Substitutions in a minibinder against the cyclin-dependent kinases regulatory subunit

The starting design is a helical minibinder of 73 residues that rests against strands and neighbouring loops of its target, the cyclin-dependent kinases regulatory subunit from Alveolata.

Target sequence: MVHYPDEPVYSDKYEDDCFEYRHVLLTKLMTQEVKSLLQKRPKELLYESDWRNLGVQQSRGWQHYLLHKPEPHVLLFRRPLGTDPQTGKPPKHWKPPSDGRASVPVTAER

Starting design: QSKEEIAKELIEEFEFEMEELLEEIGGIDEKTFAREMRVYAFLVDHRLKGFDEEFKEEVKEKLKERIKKFFKQ

Predicted starting complex, target first:
């Protein structure tokens, strides 16, 4: 049974050698809206405008990169390590990893 | 319901969810495992809101041990 918070809950950031990550727990109403937005999307991923319109409040450059189906109220975000939080731009020399982590389509432009 | 029963049920729930995820994606590497463990550690903190930190940490470590078996390295 999913245990929804009364307001969004934001995790601390964590990182690997290429990305920094964060996840956000959604309220029940936000989760229902996500399900509606993702209905029939081939990628099942939110654009930045989608999750900002939902009420997720975070700096720029975060990308919803994976729908976590077992716990659908959890949004998984990442951005290139060292991304400028005000512009959302990655460092000039950042390269996507070669080990498959970069295979998720990027939807952050919206 | 005792703390021990709460922990057991939560660990079994998350272990089952992780097993289903692994079957759906066809396997997992160490980095994916680490990411999933961070997600579930965060969920443990949320589900056990109001319990002390030592208990929450114990549950997270037990969960990590339980699902580590799926990723034979």
């Amino acid at each position: 049974m999913v245990h929804y918070p009364d307001e969004p809950v934001y995790s601390d950031k964590y990182e690997d050698d290429c990305f920094e990550y964060r996840h956000v727990l959604l309220t029940k109403l936000m989760t229902q809206e996500v399900k509606s937005l993702l209905q029939k999307r081939p990628k099942e991923l939110l654009y930045e405008s989608d999750w900002r319109n939902l009420g997720v409040q975070q700096s720029r450059g975060w990308q919803h990169y994976l729908l976590h189906k077992p716990e659908p109220h959890v949004l998984l975000f990442r951005r290139p390590l060292g991304t400028d939080p005000q512009t959302g731009k990655p460092p000039k020399h950042w390269k996507p990893p070669s080990d498959g982590r970069a295979s998720v389509p990027v939807t952050a432009e919206r | 319901q005792s703390k021990e029963e709460i922990a057991k049920e939560l660990i079994e729930e998350f272990e089952f969810e992780m097993e289903e995820l692994l079957e759906e994606i066809g396997g997992i590497d160490e980095k994916t495992f680490a990411r999933e463990m961070r997600v579930y550690a965060f969920l443990v903190d949320h589900r056990l809101k109001g319990f002390d930190e030592e208990f929450k940490e114990e549950v997270k470590e037990k969960l990590k041990e339980r699902i580590k078996k799926f990723f034979k390295q």

Helix 2 of the binder supplies most of the interface. Its Phe42 lies among target Val9, Tyr10, Ser11, His23 and Leu25, while its Glu36, Val39 and Tyr40 gather around target His68. Helix 1 runs past the target loop containing Lys69, Pro70 and Glu71, bringing binder Glu13 and Glu17 near the negative charge of Glu71. All structures and binding effects here are computed, and would take experiments to confirm.

Each variant is built from and compared with the parent sequence, meaning the best design up to that point. Substitutions are always in the binder.

1. What happens on changing Tyr40 to Val, where the helix 2 tyrosine rests against target His68? Prediction: Computed binding goes down. The model cannot place this variant reliably, so its contacts are unknown. A short, branched valine probably cannot cover the surface that the aromatic ring reaches.

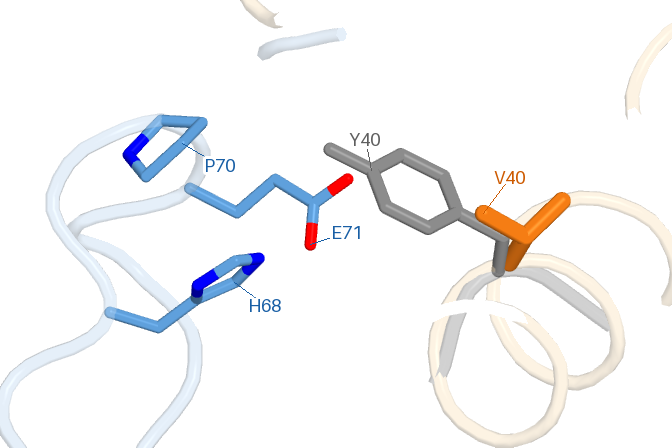
Tyr40 to Val near target His68, Pro70 and Glu71, with the old side chain in gray, the new one in orange and target residues in blue. Here and below, any dashes link polar atoms that lie close in one sampled model; the text counts only contacts that most of the models share.

2. Binder Arg47, on helix 2, lies against target His3 and hydrogen-bonds to it. What does Arg47 to Thr do? Prediction: The variant scores about level with the parent sequence, which is retained. Threonine only grazes His3, suggesting that the arginine's hydrogen bond adds little overall.

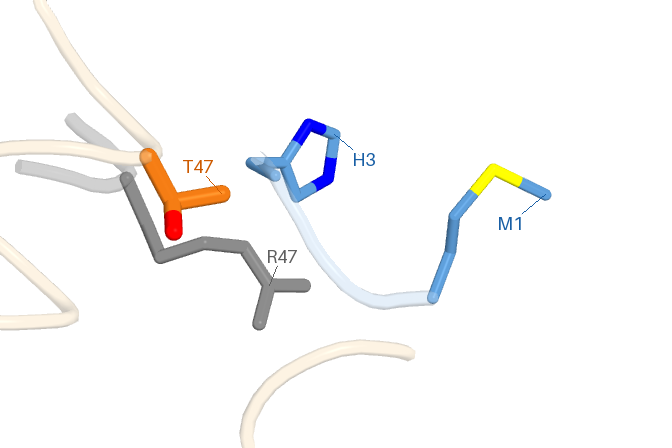
Arg47 to Thr beside target Met1 and His3.

3. What if Arg47 to Thr, beside target His3, is combined with Glu17 to Lys, on helix 1 against target Pro70 and Glu71? Prediction: Computed binding is essentially unchanged, and the starting design stays. Lys17 replaces a like-charge pairing with a salt bridge to Glu71, and Thr47 touches His3. Binder Lys31 and Arg35 lose contact with target Arg101 and Tyr65, respectively, but the contacts do not clearly explain why the better charge match brings no gain.

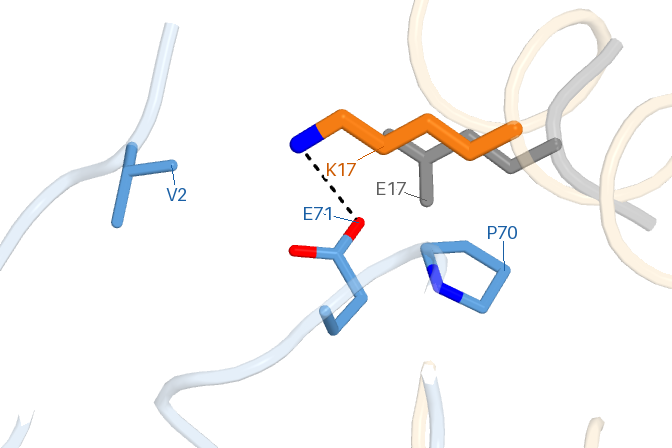
Glu17 to Lys with target Val2, Pro70 and Glu71.

4. Binder His46 hydrogen-bonds to the backbone of target His3 and sits against target Pro5 and Leu25. How does His46 to Asp fare? Prediction: It is predicted to bind worse, and no dependable bound arrangement emerges. Aspartate may suffer from both losing the ring and placing a charge beside nonpolar side chains.

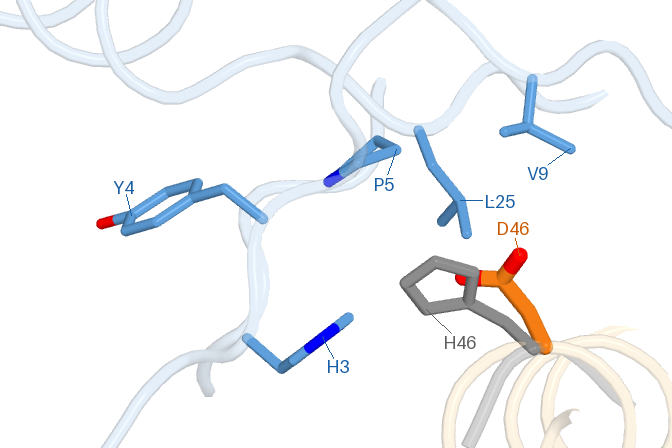
His46 to Asp among target His3, Pro5, Val9 and Leu25.

5. Binder Leu21, on helix 1, only brushes target Pro70. What comes of Leu21 to Trp together with Arg47 to Thr, at the contact with target His3? Prediction: Predicted affinity rises, and both substitutions enter the parent sequence. Trp21 spreads across target Leu66, His68, Lys69 and Pro70, while Thr47 stays against His3. Binder Glu13 also gains contact with target Met1, and binder Phe14 with target Glu71. Since Thr47 alone is neutral, the gain probably comes from the broad indole covering a loop that leucine hardly reaches.

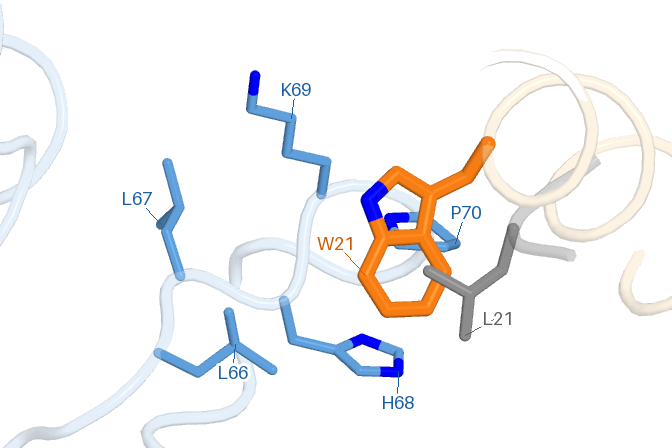
Leu21 to Trp alongside target Leu66, His68, Lys69 and Pro70.

6. Binder Glu13 now hydrogen-bonds to the backbone of target Met1, and binder Phe42 occupies the patch around target Val9, His23 and Leu25. What is the effect of Glu13 to Leu with Phe42 to Tyr? Prediction: The pair is computed to be unfavorable. Leu13 touches Met1 without the hydrogen bond. Tyr42 bonds to the backbone of target Asp12 but loses Val9, Tyr10 and Leu25. Its hydroxyl may draw the ring off this largely nonpolar patch, though either substitution could be responsible.

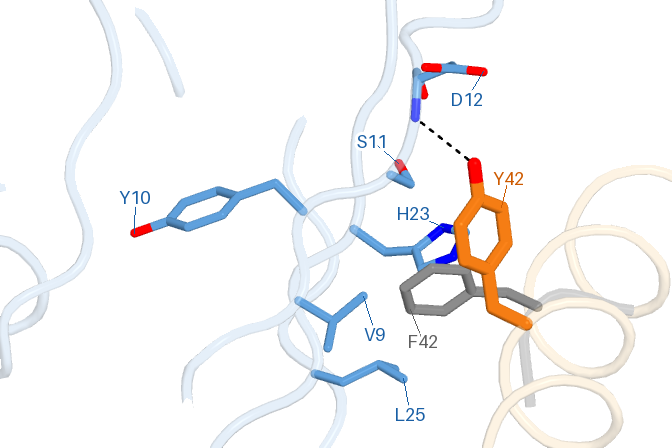
Phe42 to Tyr among target Val9, Ser11, Asp12, His23 and Leu25.

7. How does Glu17 to Lys behave with Trp21 and Thr47 in place, where the glutamate touches target Pro70? Prediction: This variant scores above the parent sequence and replaces it. Lys17 keeps the Pro70 contact and forms a salt bridge with target Glu71. The same bridge brings no gain in variant 3, so its value seems to depend on Trp21, perhaps because the tryptophan steadies helix 1 against the loop.

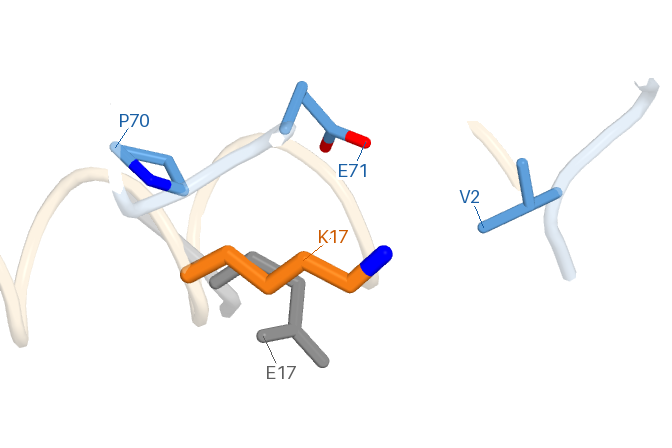
Glu17 to Lys near target Val2, Pro70 and Glu71.

8. Binder Glu24 forms a salt bridge with target Lys69, while binder Arg35 lightly meets target Tyr14, Tyr65, Leu66 and Leu76. What follows from Glu24 to Trp plus Arg35 to Glu? Prediction: Computed binding goes down sharply. Trp24 finds no stable partner, and Glu35 only skims target Tyr14, Tyr21 and Tyr65. The lost salt bridge and a new negative charge near the acidic stretch at target Asp16 are both plausible causes, which this variant cannot separate.

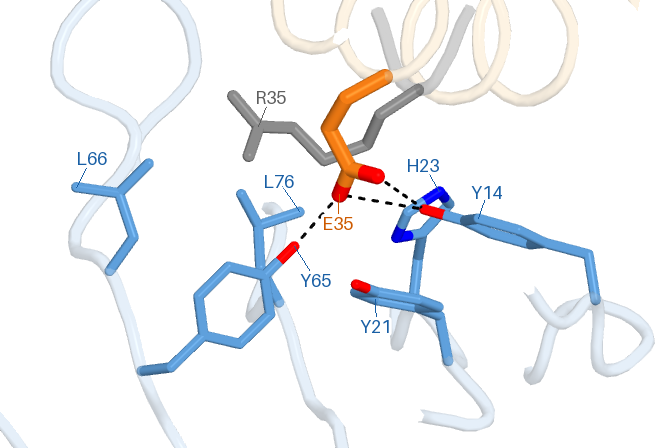
Arg35 to Glu with target Tyr14, Tyr21, Tyr65, Leu66 and Leu76.

9. What about Leu43 to Trp, where the helix 2 leucine fits against target Glu71 and Val74? Prediction: The variant is predicted to bind far worse. Trp43 keeps Glu71 but loses Val74. Binder Lys17 and Tyr40 also lose their salt bridge and close packing, respectively, with Glu71. The indole is probably too bulky here and disturbs its neighbours.

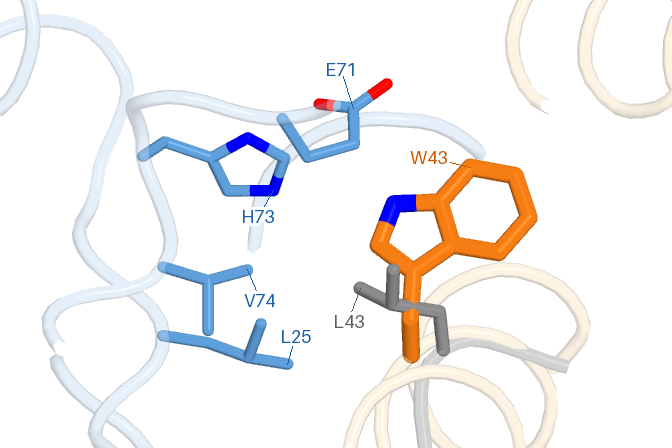
Leu43 to Trp among target Leu25, Glu71, His73 and Val74.

10. Binder Phe14 leans on target Glu71, the salt-bridge partner of binder Lys17. How do Phe14 to Gly and Lys17 to Arg perform together? Prediction: Predicted affinity falls. Arg17 preserves the bridge and adds a hydrogen bond to the backbone of target Pro70, whereas Gly14 scarcely reaches Glu71. Glycine removes the ring and tends to destabilize helices, making it the likelier cause, although neither substitution is tested alone.

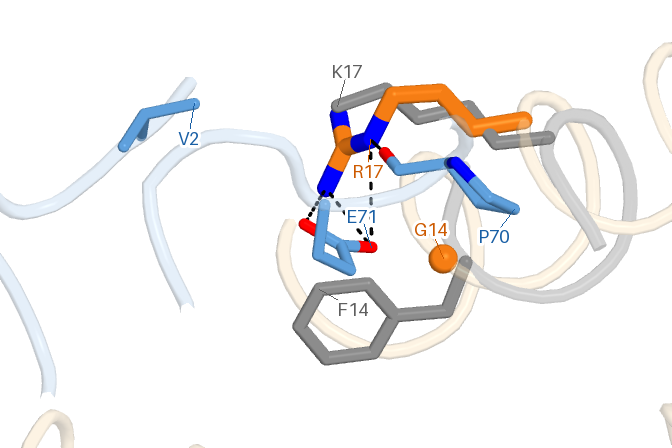
Phe14 to Gly and Lys17 to Arg beside target Val2, Pro70 and Glu71.

11. Binder Trp21 lies over target Lys69 and Pro70 in the parent sequence. What does Trp21 to Phe change? Prediction: The variant scores far below its parent. Phe21 touches target His68 and Pro70, and binder Phe14 slips away from target Glu71. An aromatic ring alone appears insufficient, and the comparison with both leucine and phenylalanine points to the larger surface of tryptophan.

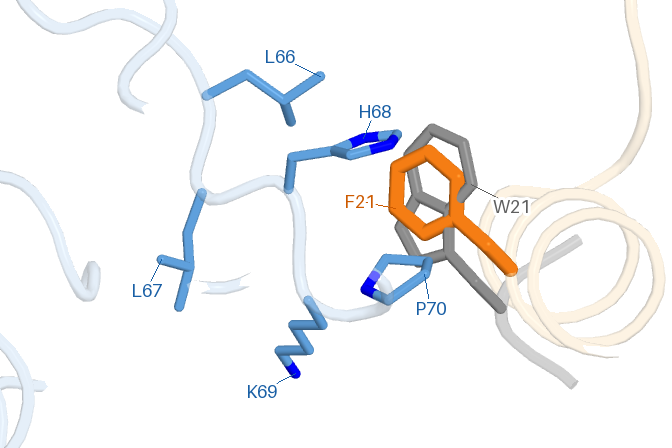
Trp21 to Phe alongside target Leu66, His68, Lys69 and Pro70.

12. Binder Val39 contacts target His23, and binder Phe42 contacts target Val9, Ser11, His23 and Leu25. What results from Val39 to Ile with Phe42 to Leu? Prediction: The combination is predicted to bind worse. Ile39 extends to target His68, Val74 and Leu76, but Leu42 keeps only a faint hold on its patch. Losing the ring may outweigh the added contacts, though crowding by isoleucine is also possible.

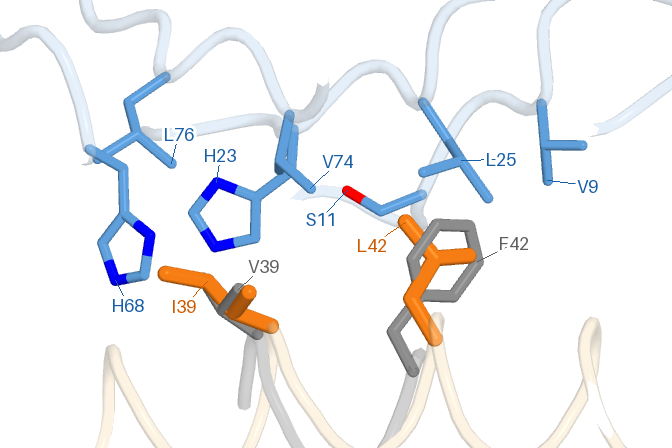
Val39 to Ile and Phe42 to Leu with target Val9, His23, Leu25, His68, Val74 and Leu76.

13. How does Glu36 to Gln fare, given that the helix 2 glutamate hydrogen-bonds to target His68? Prediction: Computed binding goes up, and Gln36 joins the parent sequence. It keeps the bond to His68, while binder Tyr40 gains one to target Glu71. A neutral amide probably costs less to withdraw from water than a carboxylate does, while serving the same partner.

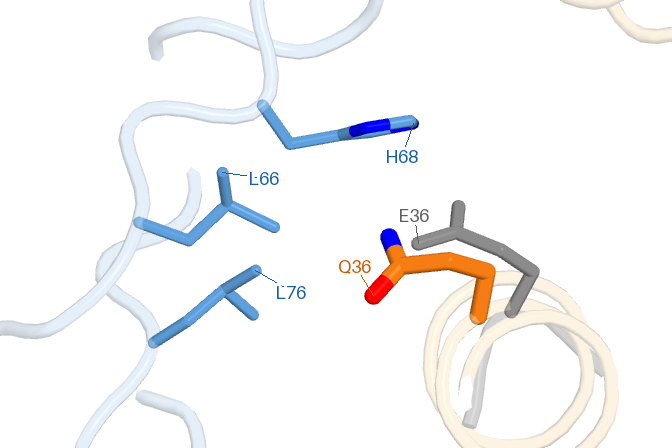
Glu36 to Gln near target Leu66, His68 and Leu76.

14. Binder Glu13 bonds to the backbone of target Met1, and binder Met18 makes marginal contact with target His68. What happens with Glu13 to Tyr and Met18 to Glu? Prediction: Predicted affinity falls steeply. Tyr13 retains the backbone bond. Glu18 bonds to His68 and touches target Pro70, but sits near the like charge of target Glu71. Binder Lys17 loses its salt bridge, and binder Tyr40 loses His68. This suggests disruption by Glu18, without ruling out a cost from Tyr13.

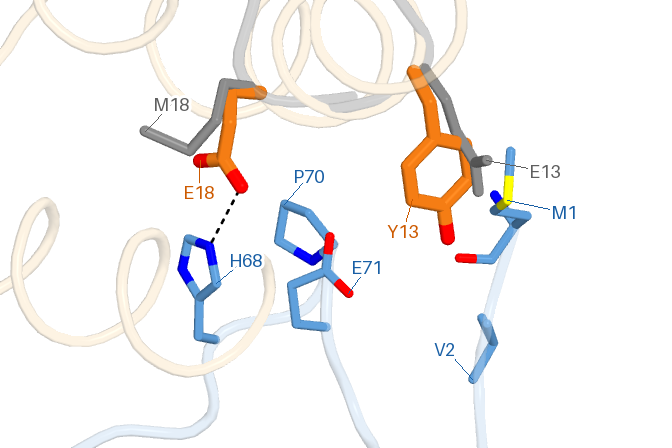
Glu13 to Tyr and Met18 to Glu with target Met1, His68, Pro70 and Glu71.

15. What is the effect of Phe14 to Leu, where the ring rests on target Glu71? Prediction: The substitution is computed to be strongly unfavorable. Leu14 hardly meets Glu71, and on helix 2, Gln36 and Tyr40 lose their respective hydrogen bonds to target His68 and Glu71. The ring may help to position both binder helices.

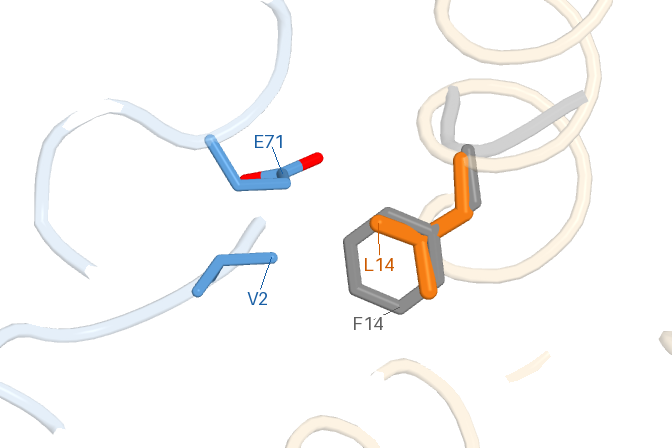
Phe14 to Leu beside target Val2 and Glu71.

16. And Phe14 to Tyr, at that same contact with target Glu71? Prediction: Computed binding holds roughly steady, and Phe14 stays. Tyr14 also has little contact with Glu71, so that contact alone cannot explain the leucine result. The helix 2 hydrogen bonds survive here, consistent with a supporting role for an aromatic ring.

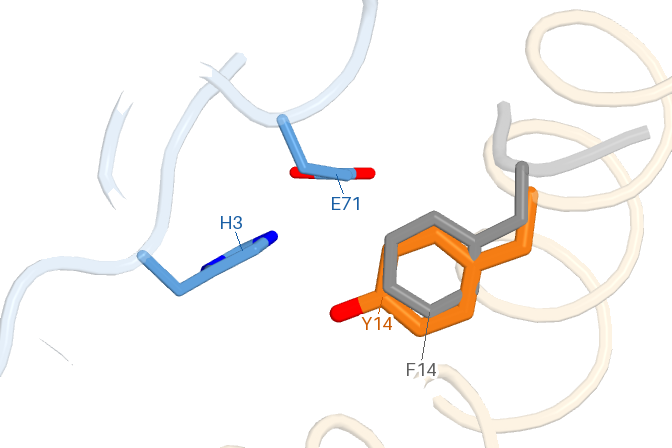
Phe14 to Tyr beside target His3 and Glu71.

The best design overall is variant 13, which carries Glu17 to Lys, Leu21 to Trp, Glu36 to Gln and Arg47 to Thr. It is predicted to bind far better than the starting design, and its interface is modelled with confidence.

Final design: QSKEEIAKELIEEFEFKMEEWLEEIGGIDEKTFARQMRVYAFLVDHTLKGFDEEFKEEVKEKLKERIKKFFKQ

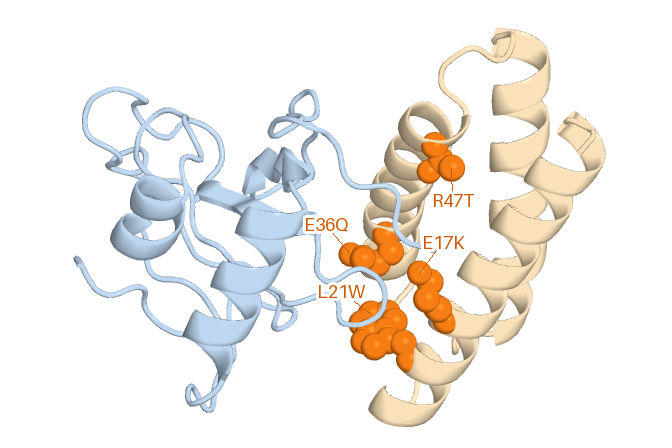
The whole final complex, with the target in pale blue, the binder in pale orange and side chains that differ from the start as orange spheres.

What does this target want from a binder? On helix 1, the predictions favor tryptophan at position 21 to cover target His68 and Pro70 and, alongside it, lysine at 17 to pair with target Glu71. Position 14 does best with an aromatic ring, either phenylalanine or tyrosine.

On helix 2, they favor a neutral hydrogen-bonding glutamine at 36, tyrosine at 40 to link target His68 and Glu71, a modestly sized leucine at 43, and histidine at 46 against target His3, Pro5 and Leu25. Position 47 accepts arginine or threonine. Paired substitutions give more tentative support for keeping binder Phe42 on the patch around target His23, and for binder Glu24 and Arg35, the latter forming a salt bridge with target Asp16 in the final model.

The predictions disfavor shrinking the aromatic side chains at binder positions 14, 21 and 40, putting tryptophan at 43 or aspartate at 46 and, less certainly, adding negative charge near target Glu71 or Asp16.